The target is a Nudix hydrolase domain-containing protein from the Parcubacteria group.

Target sequence: MPNYEKFMISQVGVWVKDGKVLILEDASKPGLYVIPGGRIDEQEEAEVAFARELKEEIGMDVFEKGEHLMTYPWYAGERKVPYCAVAYRITSDHADIQLSFEHLQYKWITQEEINDYNYIWPCTAEMLRKGFERKEI

Starting minibinder sequence: SEEERKILRRLAKRALKKLGIDDEEEASRLYRILRKKFDIMIERGESFDEESLFERFMKIIKYVLENNDDDDDFDRYQ

All structures and outcomes described here are computed predictions, and none is confirmed by experiment.

Step 1 introduces R76F/Y77L into the binder and scores far below the starting design. Y77 originally rests against target V12, V34, I35 and W121 and hydrogen bonds to the I35 backbone. In a shifted pose, L77 meets target R39 and Y83 instead, while F76 reaches target A76 and bonds through its backbone to W121. Leaving the hydrophobic site may contribute, but the edits are not tested separately. The starting design remains the best design so far.

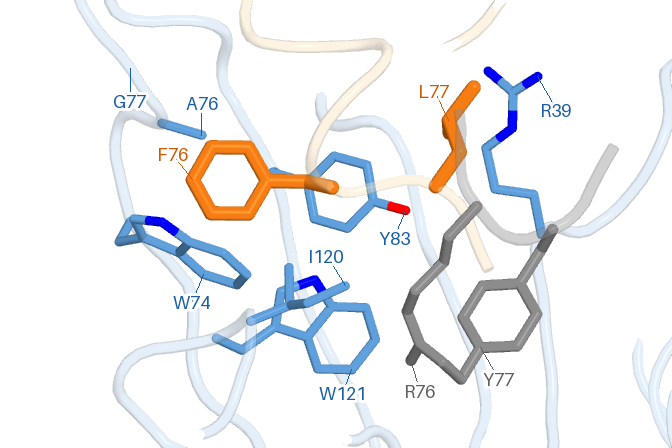
R76F/Y77L near target R39, A76, Y83 and W121, with the old binder laid onto the new pose (old side chains gray, new ones orange, target residues blue). In every panel, a dashed line is a polar contact in that particular model; the description keeps to bonds found in a majority of the models.

In step 2, I33M/R56D/I60A is disfavored by the calculation and is discarded. Position 33 moves from target P30 to A27 and L104. The hydrogen bond from R56 to the target L99 backbone disappears, and A60 only grazes target F101, which suggests that alanine is too short to cover this ring.

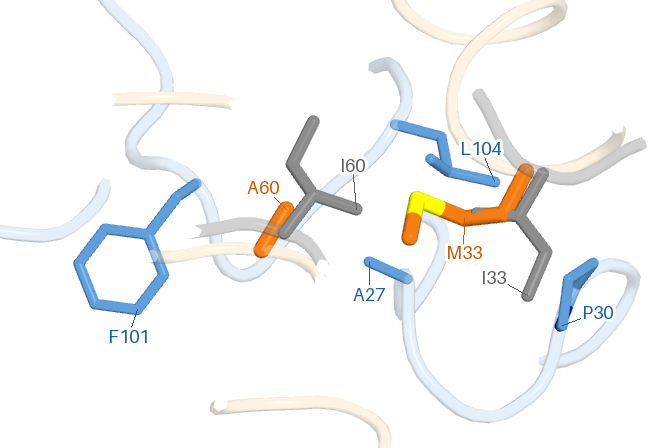
I33M/I60A beside target A27, P30, F101 and L104.

With R29E/I40L/I60Q in step 3, predicted affinity is much lower. In the retained design, R29 hydrogen bonds to the target S28 backbone, I40 lies on target L104 and Q105, and I60 meets target F101. The variant cannot be placed reliably, so which of these contacts matters is unresolved.

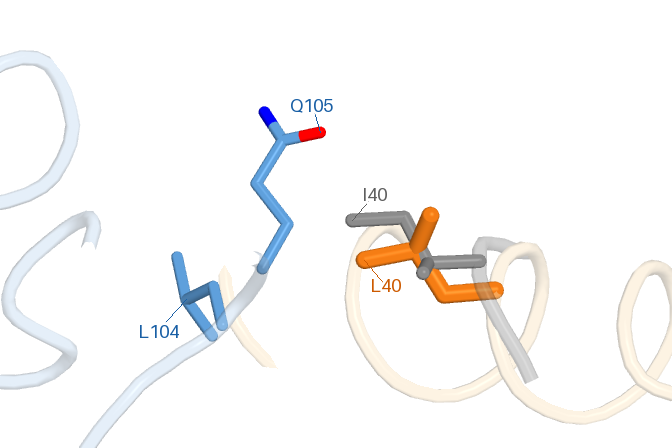
I40L beside target L104 and Q105.

Step 4, I40W/D72Q, is predicted to be harmless, scoring about level with the best design so far, and is not adopted. W40 keeps target Q105 and exchanges L104 for L99 and Y106, while Q72 settles against target Y83. The surface near position 40 appears to accommodate a large ring, although the pair brings no net benefit.

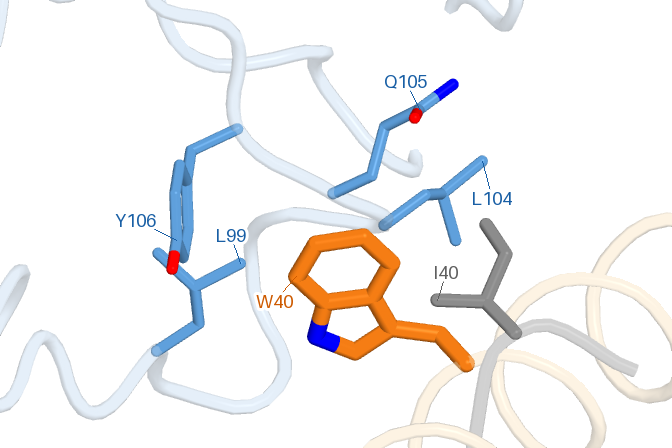
I40W with target L99, L104, Q105 and Y106.

V64L/F74E, in step 5, scores far below the best design so far and is dropped. Beforehand, V64 touches target S28 and F74 lies against target V81 and Y83. A carboxylate may suit that nonpolar patch poorly, or leucine may crowd the serine, but there is no dependable pose in which to check.

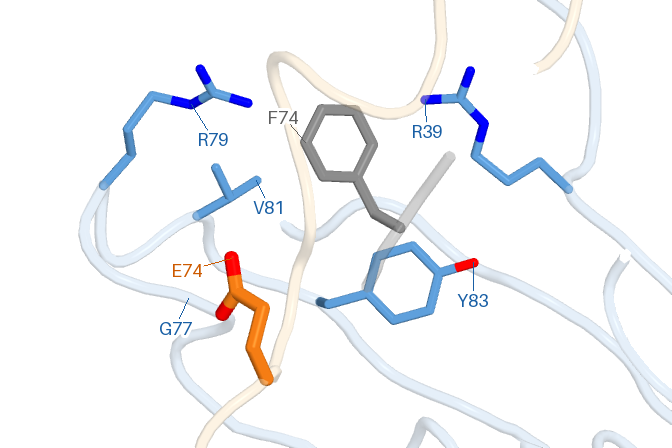
F74E near target R79, V81 and Y83, with the variant laid onto the earlier pose.

Step 6 makes K37E/Y63I/Y77F, which the calculation strongly disfavors, and the edits are not kept. They remove the groups that hydrogen bond to the target H103 backbone, D26 and the I35 backbone, respectively. Isoleucine also lacks the broad ring of Y63. These losses plausibly add up, though the variant's placement is uncertain.

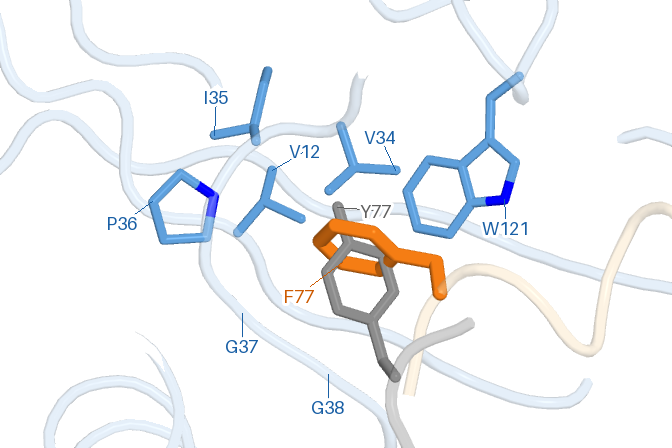
Y77F among target V12, V34, I35 and W121.

The modelled interface deteriorates with D71W/D73Y/R76N in step 7, leaving the best design so far unchanged. The pose shifts, and position 71 leaves the like-charged target E78 for M8 and Y83. Positions 73 and 76 both lose target W121, which may outweigh any relief of repulsion.

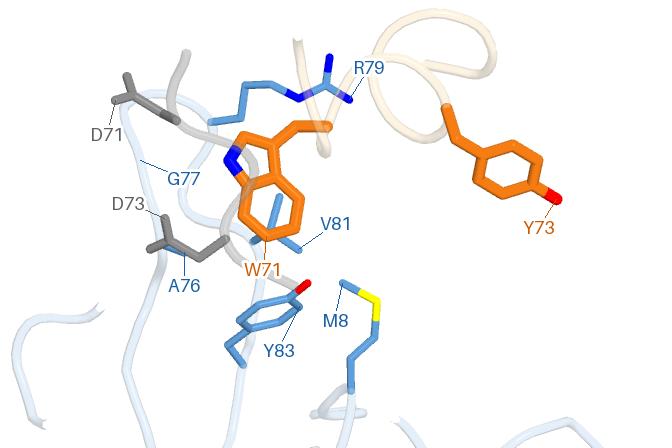
D71W/D73Y near target M8, R79 and Y83, with the old binder laid onto the new pose.

In step 8, I60L/F74L/Q78V is predicted to be harmful and is set aside. L60 only brushes target F101, and L74 loses the phenylalanine's contacts with target V81 and Y83. Position 78 is marginal before and after. Since both leucines preserve hydrophobic character, side-chain shape may matter here.

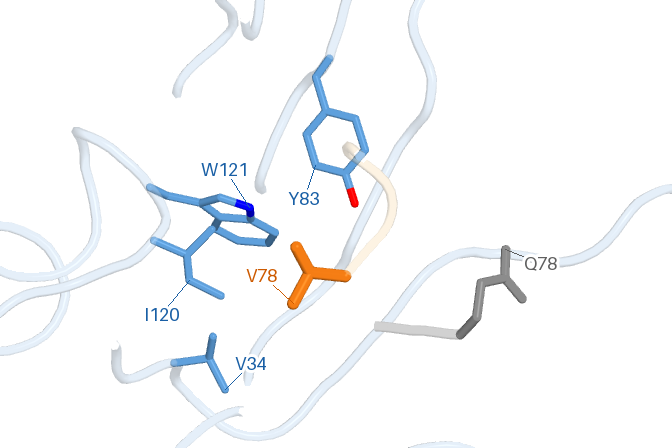
Q78V with target V34, Y83, I120 and W121, the old binder superposed on the new pose.

Step 9, I33L/D72N/R76V, scores far below the best design so far and is rejected. L33 keeps target P30 and adds L104, N72 has no stable partner, and position 76 trades target W121 for Y83. Elsewhere, I40 loses its packing against target L104, as does Y63 against target D26, while the binder's tail gains contacts. This mixed picture does not explain so large a drop.

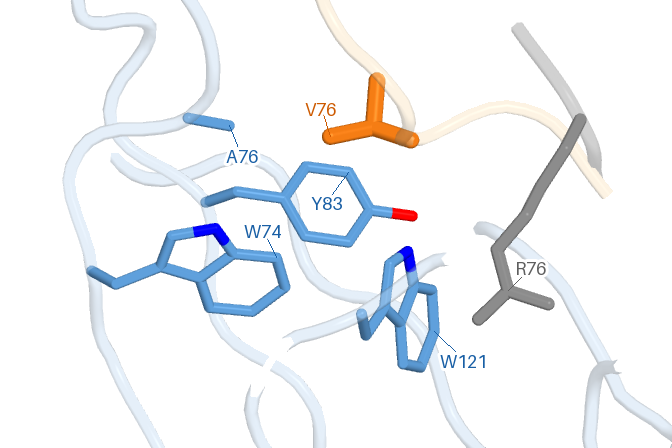
R76V near target W74, A76, Y83 and W121, with the old binder laid onto the new pose.

For R44V/R76Y in step 10, predicted affinity is much lower, and neither edit is retained. Valine cannot reproduce the side-chain hydrogen bond from R44 to the target Y106 backbone, and tyrosine replaces the arginine lying on target W121. Without a trustworthy pose, the cause remains open.

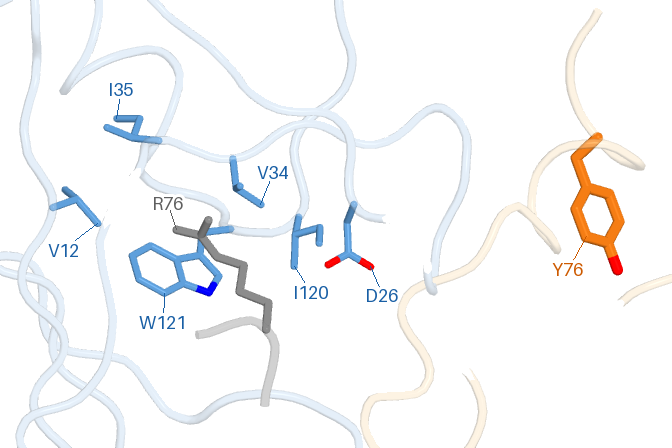
R76Y near target D26, V34, I120 and W121, with the variant laid onto the earlier pose.

Step 11 applies K36N/Y63R, which is predicted to be very harmful and is discarded. The edits remove the K36 salt bridge to target E25 and a tyrosine that spans target D26, A27, S28, F101 and E102. No reliable complex emerges. Together with step 6, this suggests that Y63 is an anchor, although it is never changed alone.

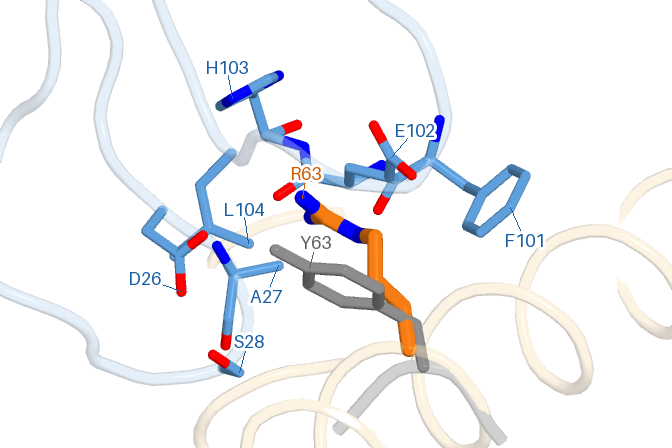
Y63R near target D26, S28, F101 and E102, with the variant laid onto the earlier pose.

With R44N/D75F/Q78H in step 12, the modelled interface improves, and this variant becomes the best design so far. N44 gives up the arginine's contacts with target Y106, so these appear dispensable. F75 lightly touches target Y83, and H78 skims target R52, E53 and E102. Such faint contacts do not account for the gain.

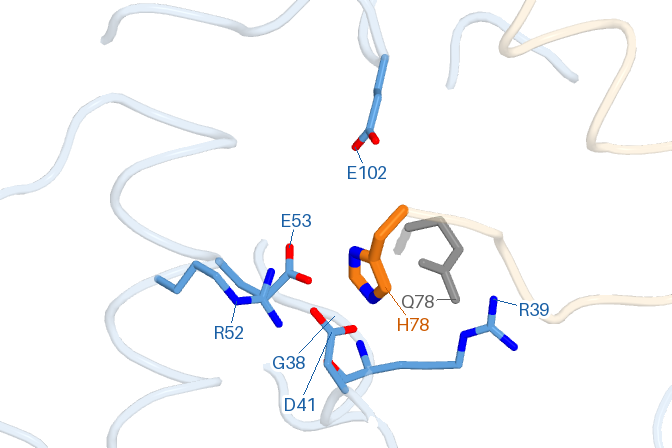
Q78H near target R39, R52, E53 and E102.

I33Y/H78L, in step 13, is strongly disfavored by the calculation and is not carried forward. Tyrosine adds bulk where I33 meets target P30, and leucine removes a polar group near the charged target R52, E53 and E102. Either could be a mismatch, but the variant has no well-defined pose.

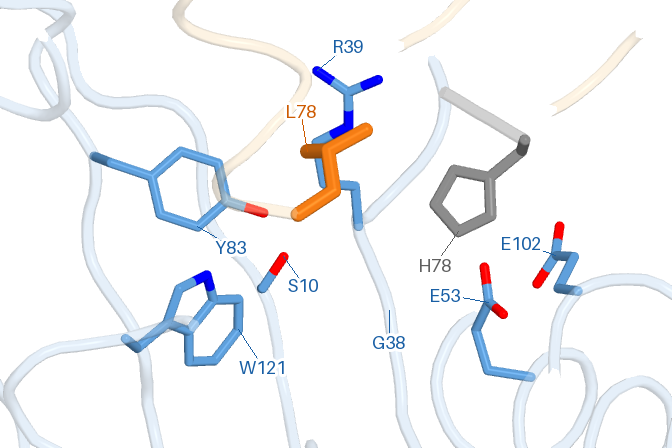
H78L near target R39, E53 and E102, with the variant laid onto the earlier pose.

Step 14, D71Q/F74Y, scores below the best design so far and is dropped. At this stage, D71 forms a salt bridge with target R79 and a hydrogen bond to the E78 backbone, whereas Q71 merely rests against R79. Position 74 moves from target A76 to I120. The aspartate's polar contacts may be worth more than its repulsion from target E78 costs.

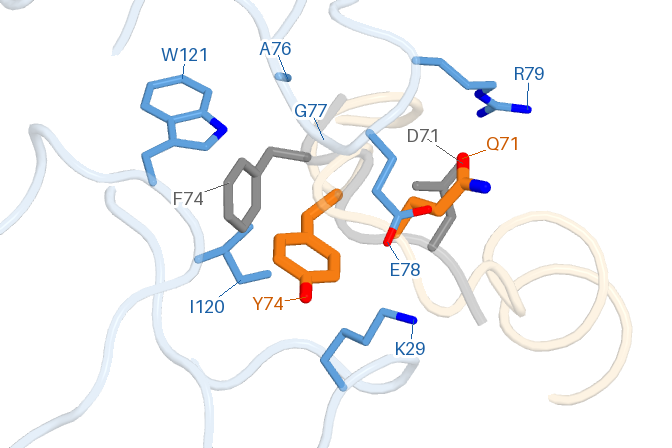
D71Q/F74Y with target A76, E78, R79 and I120.

In step 15, R56L/N67V is predicted to be helpful, and both edits are kept. The old residues make only glancing contacts by now, whereas L56 lies against target F101 and V67 against target S28. Replacing loosely engaged polar groups with nonpolar packing is a plausible explanation, although the share of each edit is unknown.

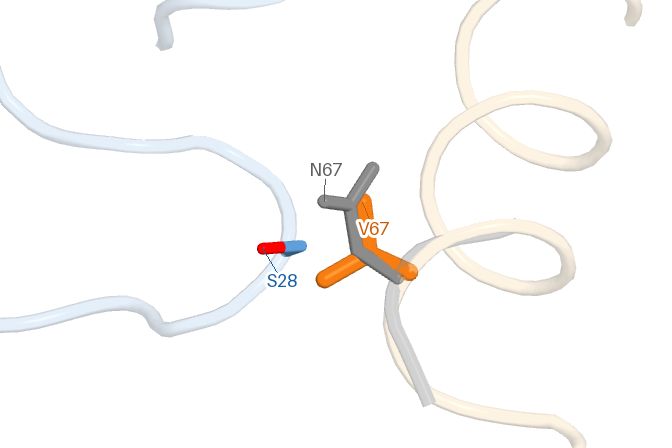
N67V beside target S28.

Step 16 tests I40N/E66P/F74W, and predicted affinity is lower, so the step 15 design stays. N40 hydrogen bonds to the target L104 backbone, and binder position 74 moves from target K29 to target W74, I120 and P122. P66 has no steady partner, but proline can distort a helix. That could explain why nearby Y63 and V67 lose packing against target D26 and S28, respectively.

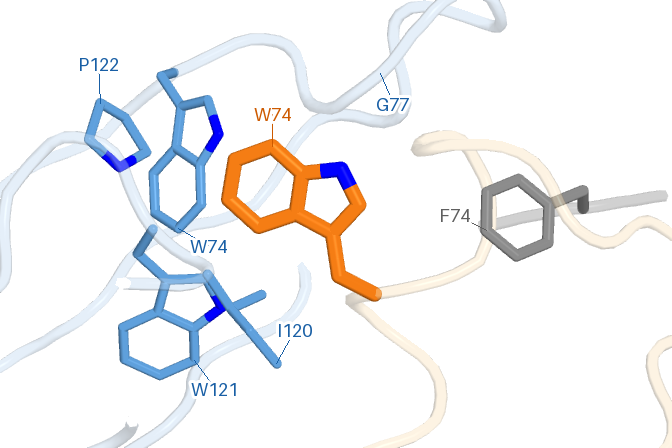
Binder F74W near target W74, I120 and P122, with the old binder laid onto the new pose.

K37V/K59N/R76Q, in step 17, scores far below the best design so far and is rejected. Before the edits, K37 hydrogen bonds to the backbone of target H103 and L104, K59 lies along target F101, and R76 has no lasting contact. The lysines are therefore the likelier source of the loss, though the variant cannot be positioned with confidence.

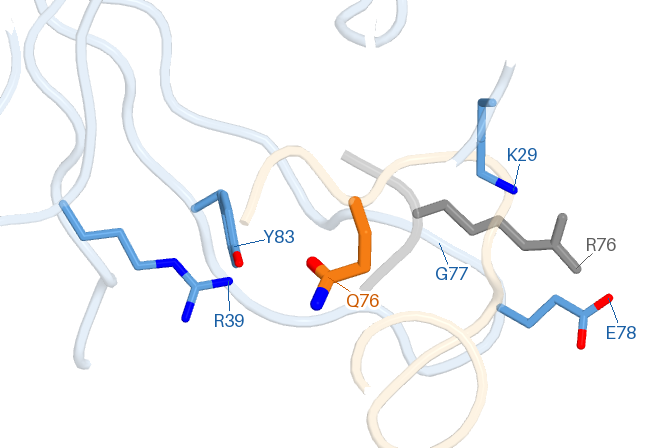
R76Q near target R39, E78 and Y83, with the variant laid onto the earlier pose.

Step 18 introduces D73A/F74W/Y77R, which is favored by the calculation and adopted. A73 has no stable contact. Binder W74 keeps the phenylalanine's contact with target K29, adds V34, I120 and W121, and hydrogen bonds to target D26, as suits an indole with a broad face and an NH donor. Position 77 exchanges packing against target W121 for a salt bridge with E102. F74W also appears in the disfavored step 16, where it sits differently, so its value may depend on the accompanying edits.

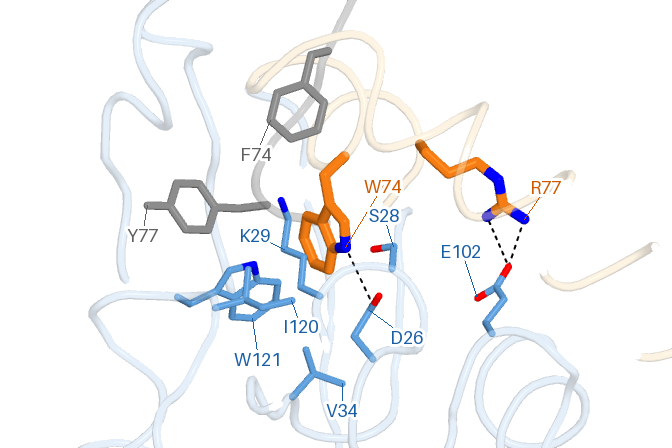
F74W/Y77R near target D26, V34, E102 and W121, with the old binder laid onto the new pose.

The best design overall combines steps 12, 15 and 18 as R44N/R56L/N67V/D73A/F74W/D75F/Y77R/Q78H. It scores far above the starting design, and its interface is predicted with confidence.

Final sequence: SEEERKILRRLAKRALKKLGIDDEEEASRLYRILRKKFDIMIENGESFDEESLFELFMKIIKYVLEVNDDDDAWFRRH

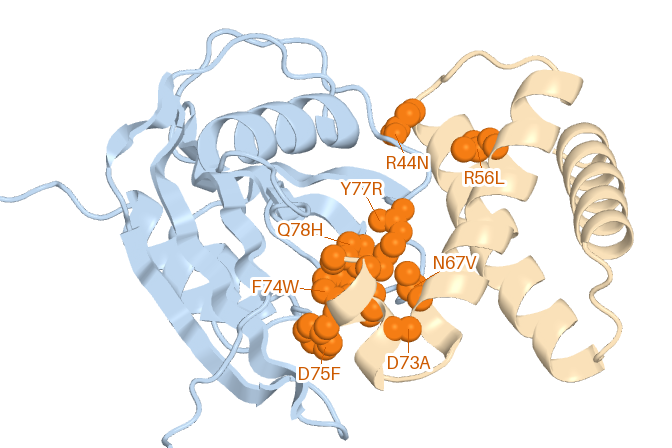
The final complex, with the target pale blue, the binder pale orange and side chains that differ from the start as orange spheres.

The predictions favor a binder that engages this target through three helices. On helix 2, they favor aliphatic I33 and I40 against target P30 and L104/Q105, with K36 paired to target E25 and K37 bonded to the H103/L104 backbone. On helix 3, L56, K59 and I60 cover target F101, V64 meets target S28, and Y63 supplies a ring and a hydrogen bond to target D26. Around helix 4, acidic D70 and D72 pair with target R79, and basic R77 pairs with target E102. Binder W74 and F75 provide aromatic surface around target W121, reaching V34 and Y83, respectively.

The predictions disfavor variants that replace Y63 or the interface lysines, exchange I60 for alanine, leucine or glutamine, put a nonaromatic residue at 74, neutralize D71, or place proline in helix 3. Because every step combines edits, these preferences for single positions remain inferences.